# Designing a minibinder for a DinB-like protein

A phenylalanine on a strand stands out in a site otherwise built from helices and loops. It belongs to the target, a DinB-like domain-containing protein from unclassified Candidatus Rokubacteria.

Target sequence: MAEQDEQQKLQGYLRSQGAKLSAEQVRDRIQEASDEFLGVVQGAPEALVRKAPAAGEWSLAEVLDHVVFTLERITGVIGGLVAGRKPPAPLEIGATSGIAGLPWRDLLTRLSRSQAALSTLLTANHHEPHVDLRVPEGDFGELNWKEYALILRLHYKDHAGQARKTLEAFGPGGSKK

Starting minibinder, 68 residues: MELSPEERRRKILEEQKEDYEELRELLEGEDPESFPESSKSSSSYNIRFYLRVLLQELIDLIEEIRRQ

Predicted complex (target, then binder):
């Protein structure tokens, strides 16, 4: 009951913000959150990025892999919706989730390129085509493409906090060798 | 139509009041630390953390407007 109220409140927020903000304002808000996340992870010592801070926890490389996966999946859904197309049937999810083993610099570059692709997509669609088209997204219910994009802002902030905690576990006085 | 700074601030507060009151009621009395960032390998969205972010942003906005 409380969980359902929380989901409904969050959906209502996404819908309210999608109605108020232009596509370019949505782009800018996501970019701010992306910059926060990048600010946390860009400073990570490369020797530590594959080290889990505790058993069962993601390493920074796995967090970055997950952030890239979600960014690229949502960008793909947005790309279809702005063209008036329904998203394809769920794809096999492994396609981009196996990148945590790439060199750290390449992971960071992939994130930056995928974020730039999203920003370009939102800018190109500033006239807001097909905002009446809605598709389901799990706990958020049915969303249009602007509301889908706004998930990413919150997703970035969540994982920026996770990344900070991971780095704090390894900080100058907390390094485990 | 152009609004004075004070009129603009008042309009912003009015537009956000319903969302603030709903979030505050939903989260009232709960410790902000009970809404932690994600800390495990999960593909699930962290709904409660997202609501904490939204509430804090509304609080910060309201406080900023009151200072002006």
């Amino acid at each position: 009951m409380a969980e359902q109220d929380e989901q409904q409140k969050l959906q209502g927020y996404l819908r309210s913000q999608g109605a108020k903000l232009s596509a370019e304002q949505v782009r800018d808000r996501i970019q701010e959150a992306s910059d926060e996340f990048l600010g946390v992870v860009q400073g990570a010592p490369e020797a530590l990025v594959r080290k889990a801070p505790a058993a069962g926890e993601w390493s920074l490389a796995e967090v970055l892999d997950h952030v890239v996966f979600t960014l690229e999946r949502i960008t793909g859904v947005i790309g279809g919706l702005v063209a008036g197309r329904k998203p394809p049937a769920p794809l096999e999810i492994g396609a981009t989730s196996g990148i945590a083993g790439l060199p750290w610099r390449d992971l960071l570059t992939r994130l930056s390129r995928s974020q730039a692709a999203l920003s370009t997509l939102l800018t190109a669609n500033h006239h807001e085509p097909h905002v009446d088209l809605r598709v389901p997204e799990g706990d958020f219910g049915e969303l249009n493409w602007k509301e889908y994009a706004l998930i990413l802002r919150l997703h970035y902030k969540d994982h920026a906090g996770q990344a900070r905690k991971t780095l704090e576990a390894f900080g100058p006085g907390g390094s485990k060798k | 139509m152009e609004l004075s700074p004070e009129e603009r601030r008042r309009k912003i507060l009015e537009e956000q009041k319903e969302d603030y009151e709903e979030l505050r009621e939903l989260l009232e009395g709960e410790d902000p630390e009970s809404f932690p960032e994600s800390s495990k390998s999960s593909s699930s969205y962290n709904i409660r953390f997202y609501l904490r972010v939204l509430l804090q942003e509304l609080i910060d906005l309201i406080e900023e407007i009151r200072r002006q």

Every structure and binding outcome here is computed, and none is measured. Each mutant is made from, and compared with, the best design so far, called the reference. Residues belong to the binder unless marked as the target's.

## Helix 2 and the loop leading into it

What do L51->R and L54->F do in helix 2?

Prediction: Binding is expected to stay about the same, and the start remains the reference. L51 packs against target E6, K9 and L10; arginine keeps only the glutamate contact and brings like charge near the lysine. F54 retains target Y13 and adds target L10, possibly compensating. The pose shifts, engaging R8 and drawing D19 and E22 away from target K9.

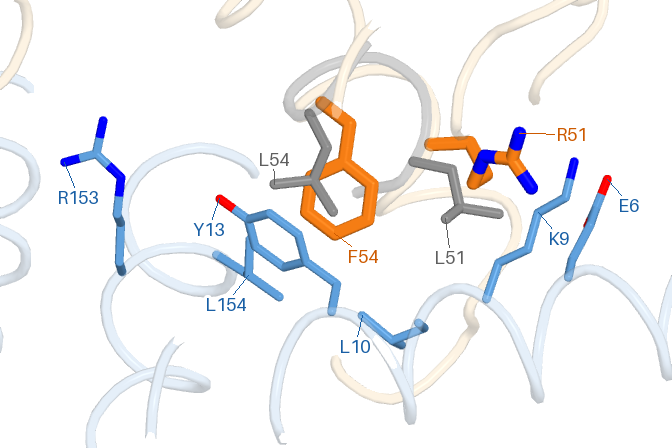
L51->R and L54->F near target E6, K9, L10 and Y13, with old side chains gray, new ones orange and target residues blue. Here and below, any dashes link polar atoms that lie close in one sampled model; only those that persist from model to model count as bonds in the text.

How do F49->Y and L54->P fare in the same helix?

Prediction: The pair is predicted to weaken binding greatly and is dropped. F49 had rested on target K157 and D158, and L54 on target Y13; the mutant cannot be placed reliably. Proline may disrupt the helix, though neither mutation is isolated.

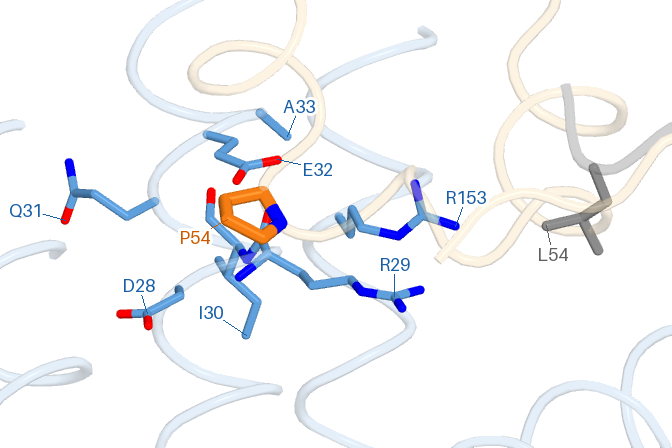
L54->P overlaid on the earlier pose, with target D28 through A33 and R153.

What follows from Y45->W in the loop and L51->A in helix 2?

Prediction: The predicted effect is neutral, so neither is kept. Tryptophan gives up tyrosine's hydrogen bonds to target R73 and E137 but reaches hydrophobic target I74 and I93. The small A51 retains only target L10. Gains and losses may cancel, and the pose again shifts to engage R8.

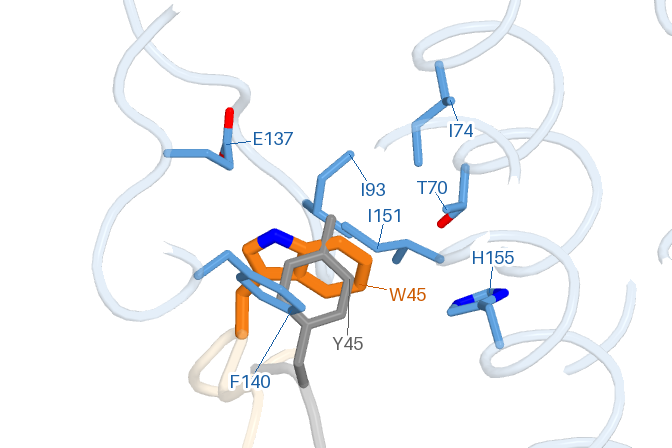
Y45->W among target I74, I93, E137, F140 and I151.

What does F49->L do alone in helix 2?

Prediction: It is predicted to boost binding greatly, and this mutant becomes the reference. Phenylalanine lay against target K157 and D158, whereas leucine only grazes the aspartate. A bulky ring may fit this charged surface poorly. As the pose shifts, R8 meets target D28, Q31 and E32, while D19 and E22 lose their salt bridges to target K9. Similar shifts brought no benefit earlier, so these contacts alone do not explain the gain.

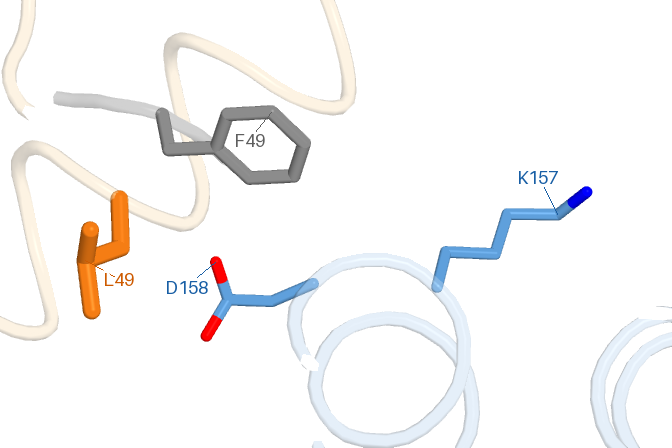
F49->L beside target K157 and D158.

What about V53->Y, one turn along?

Prediction: Tyrosine is predicted to diminish binding, so valine stays. V53 nestles against target L154, K157 and D158; tyrosine contacts only the lysine, albeit with a hydrogen bond. S38 also loses a hydrogen bond to target D158, suggesting that the larger side chain unsettles the loop's fit.

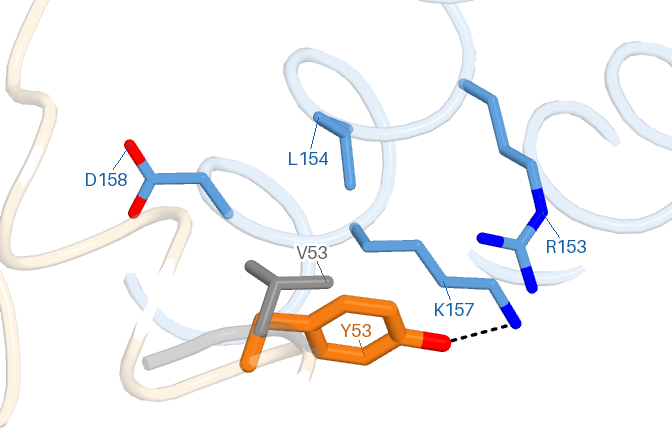
V53->Y beside target L154, K157 and D158.

## Helix 1 and its flanking loops

How does E15->D in helix 1 affect binding?

Prediction: The predicted effect is negative, and E15 is retained. Glutamate hydrogen-bonds to target Q25 and forms a salt bridge with target R29. Aspartate has the same charge but only brushes the arginine, probably because it is one carbon shorter.

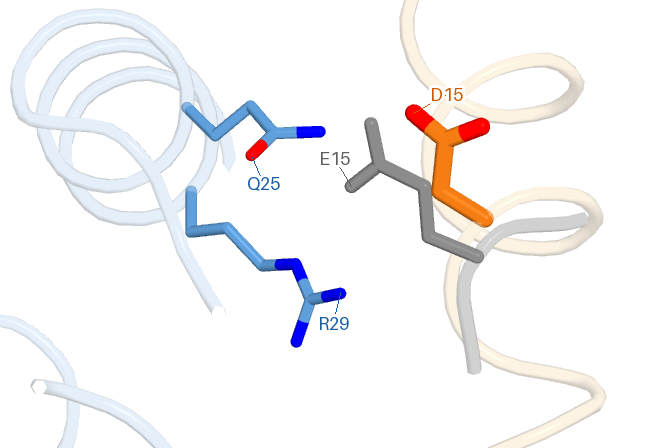
E15->D with target Q25 and R29.

What happens with R8->P in helix 1 and S39->R in the loop?

Prediction: Together they are predicted to weaken binding, and both are discarded. Proline loses R8's packing and its salt bridge to target D35, and may distort the helix. S39 lightly touched target E57 and Q162, while R39 finds no lasting partner. The pose shifts, costing I12 and E15 contacts too.

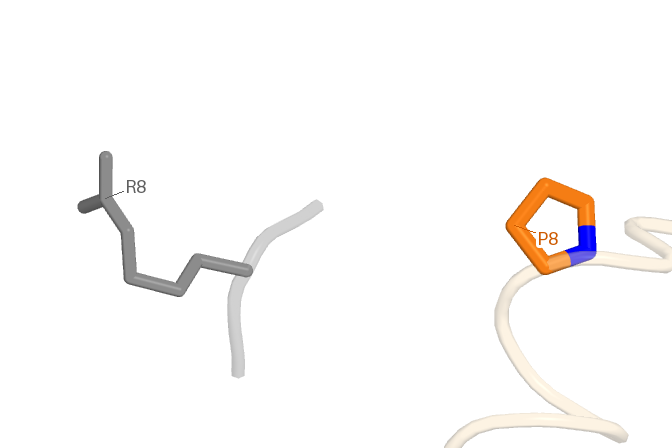
R8->P with the old binder overlaid on the new pose and no target residue near enough to draw.

And L3->A near the N-terminus with L26->E in helix 1?

Prediction: This combination is predicted to diminish binding, so the reference stands. Alanine loses a faint contact with target D28. E26 trades leucine's packing against target K9 and Y13 for a salt bridge and backbone hydrogen bond to that lysine. Meanwhile E30 loses its own bridge to target K9, so the glutamates may compete.

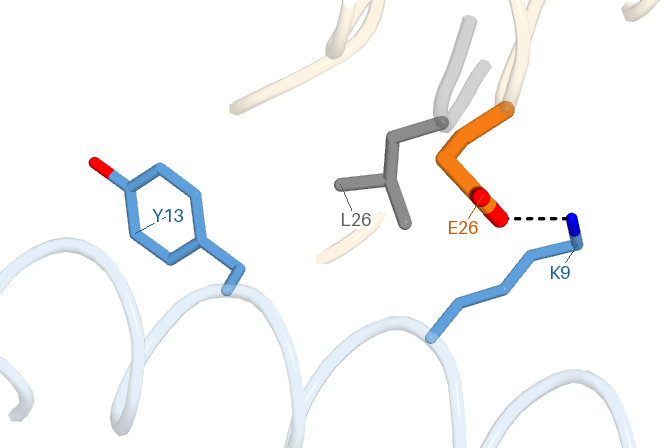
L26->E beside target K9 and Y13.

## The ends of helix 2, with helix 1

What does I47->R do early in helix 2?

Prediction: Predicted binding is essentially unchanged, and isoleucine stays. Arginine forfeits packing against target L10 and F140 but forms salt bridges with target E3 and D139. This spot, where hydrophobic and acidic residues meet, appears to accept either chemistry.

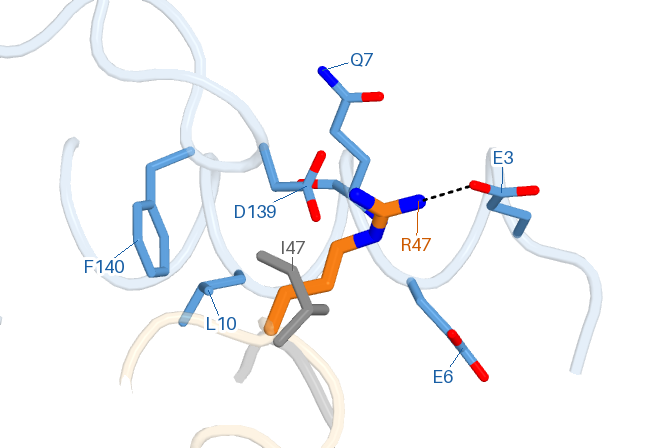
I47->R among target E3, L10, D139 and F140.

How do I47->V and E57->L fare together in helix 2?

Prediction: Their predicted effect is strongly negative, and neither is kept. No dependable pose emerges to show whether valine preserves I47's packing. Leucine cannot make E57's salt bridges to target R153 and K157, a plausible cause.

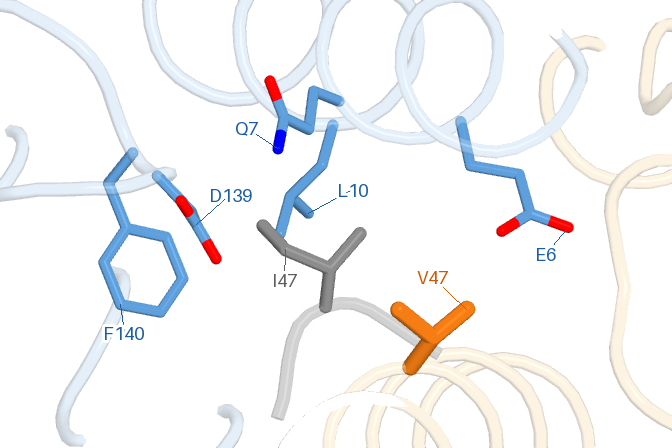
I47->V overlaid on the earlier pose, near target E6, L10 and F140.

What comes of I12->V in helix 1 with E57->Y?

Prediction: They are predicted to weaken binding sharply and are set aside. I12 had packed against target R29 and E32, but the mutant has no trustworthy placement. Both mutants lacking E57 fare very poorly, suggesting that its charge matters, although each carries another mutation.

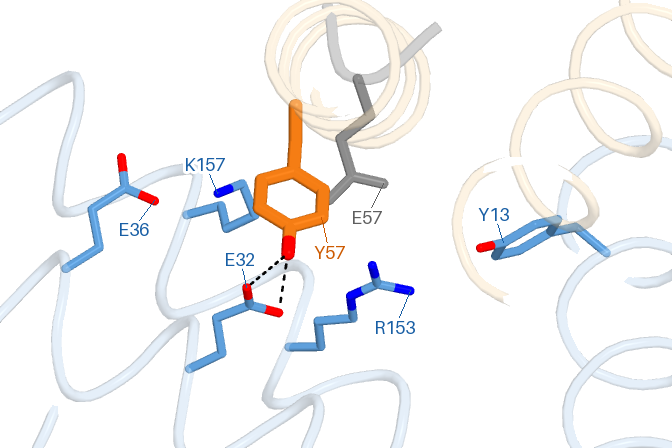
E57->Y with target Y13, R153 and K157.

What about I12->Q with R48->H in helix 2?

Prediction: The pair is predicted to diminish binding, leaving the reference in place. Glutamine loses isoleucine's packing, and nearby R8 loses packing too. Histidine still touches target E6, but a hydrogen bond replaces arginine's salt bridge. Either mutation could be responsible.

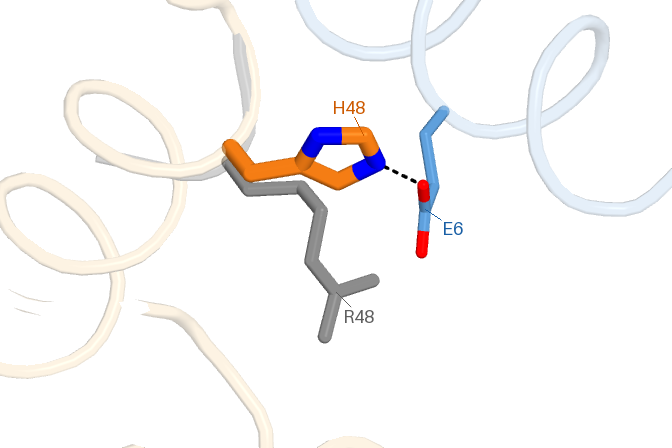
R48->H beside target E6.

## Around target F140 and neighboring surfaces

What do L3->G near the N-terminus and Y50->G in helix 2 do?

Prediction: A large negative effect is predicted, and both are dropped. The binder no longer docks convincingly. L3 only skimmed target D28, whereas Y50 lay against target L10, F140, L154 and H155. Losing that ring, with flexible glycine entering a helix, is the likelier cause.

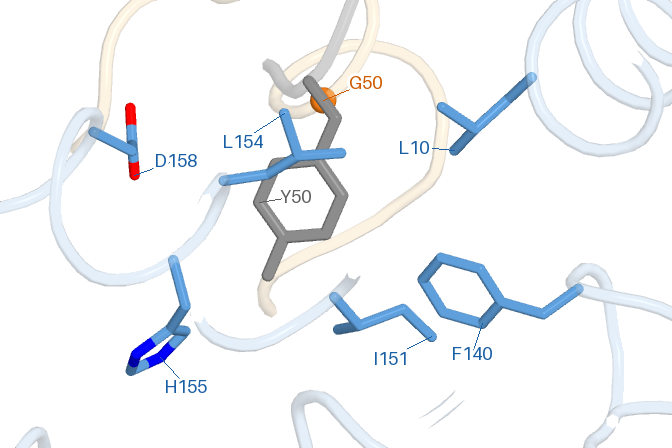
Y50->G among target L10, F140, L154 and H155.

How do the loop mutations K40->G and Y45->F affect binding?

Prediction: They are predicted to strengthen binding, and both join L49 in the reference. G40 exchanges lysine's packing against target W58 for a backbone hydrogen bond to target Q162. Y45 had no stable contact in the outgoing reference, while F45 settles against target I74, I93, F140 and I151. Removing the hydroxyl may suit this hydrophobic patch, and glycine may help the loop bend, but their contributions cannot be separated.

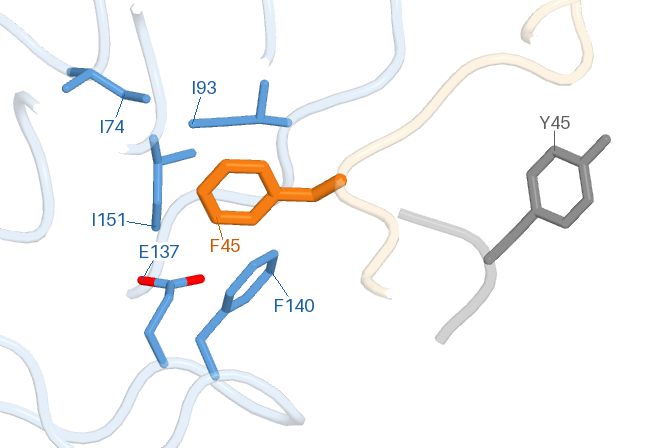
Y45->F near target I74, I93, F140 and I151, with the old binder overlaid on the new pose.

What happens with Q16->M in helix 1 and I47->V in helix 2?

Prediction: The predicted effect is negative, so neither is carried forward. Methionine, like glutamine, only grazes target R29 and R153. Valine keeps isoleucine's partners and adds target A2. E30 and F35 lose packing elsewhere, but contacts at the mutated positions do not explain the decline.

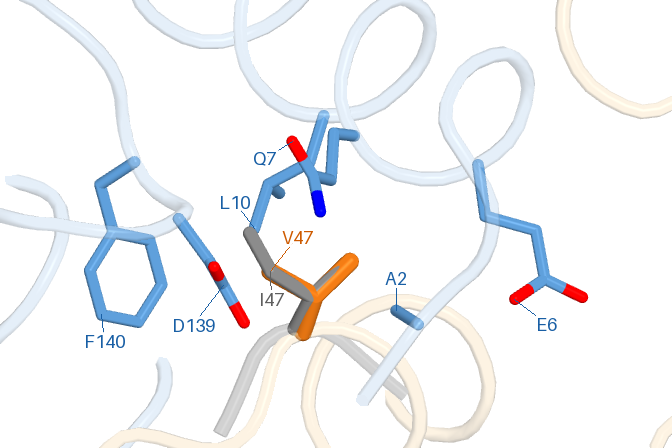
I47->V among target A2, E6, L10 and F140.

What does I47->V do by itself?

Prediction: Binding is predicted to hold about level, and I47 remains. Valine again preserves the packing and adds target A2, so a smaller branched side chain seems sufficient. This implicates Q16->M, alone or in combination, in the previous loss, and adds to the suspicion on E57->L earlier.

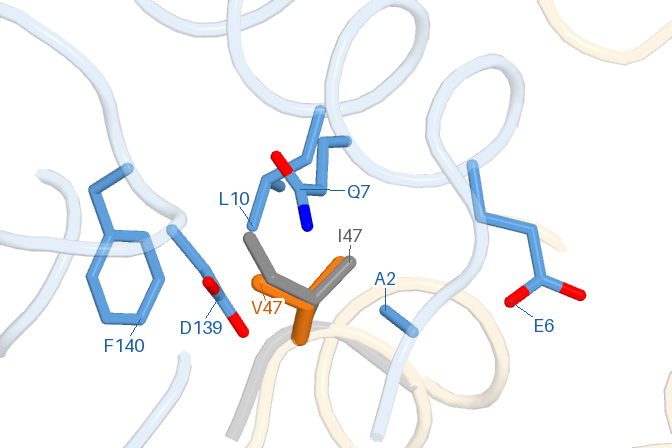
I47->V with target A2, Q7, L10, D139 and F140.

## The whole interface

The best design carries K40->G, Y45->F and F49->L, which together are predicted to strengthen binding greatly over the start.

Final sequence: MELSPEERRRKILEEQKEDYEELRELLEGEDPESFPESSGSSSSFNIRLYLRVLLQELIDLIEEIRRQ

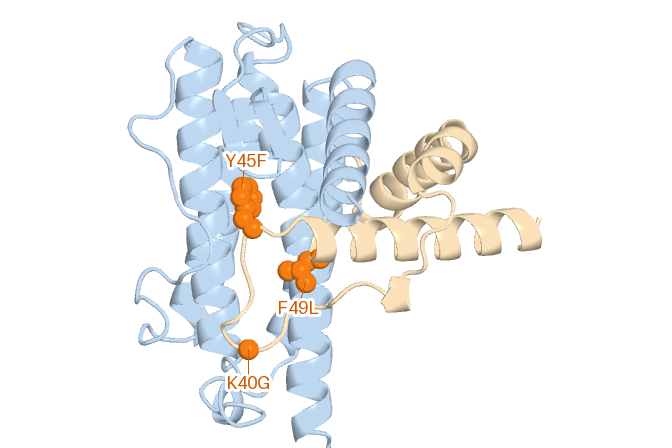
The final complex, with the target pale blue, the binder pale orange and the changes K40->G, Y45->F and F49->L as orange spheres.

The predictions favor aromatic side chains around target F140: Y50 from helix 2, and F45 from the loop, paired with G40. Along target K157 and D158 they prefer less bulk, with leucine over phenylalanine at binder position 49 and valine over tyrosine at 53. Position 47 is tolerant, accepting isoleucine, valine or arginine.

Around this center, they favor complementary charges with enough reach: E15 for target R29 and, judging from paired mutations, R8 for target D35, R48 for target E6 and E57 for target R153. Paired mutations also support keeping hydrophobic I12 and L26. The predictions argue against shortening E15 and, less directly, against methionine at 16, uncharged replacements for E57, and proline or glycine at helical contact positions.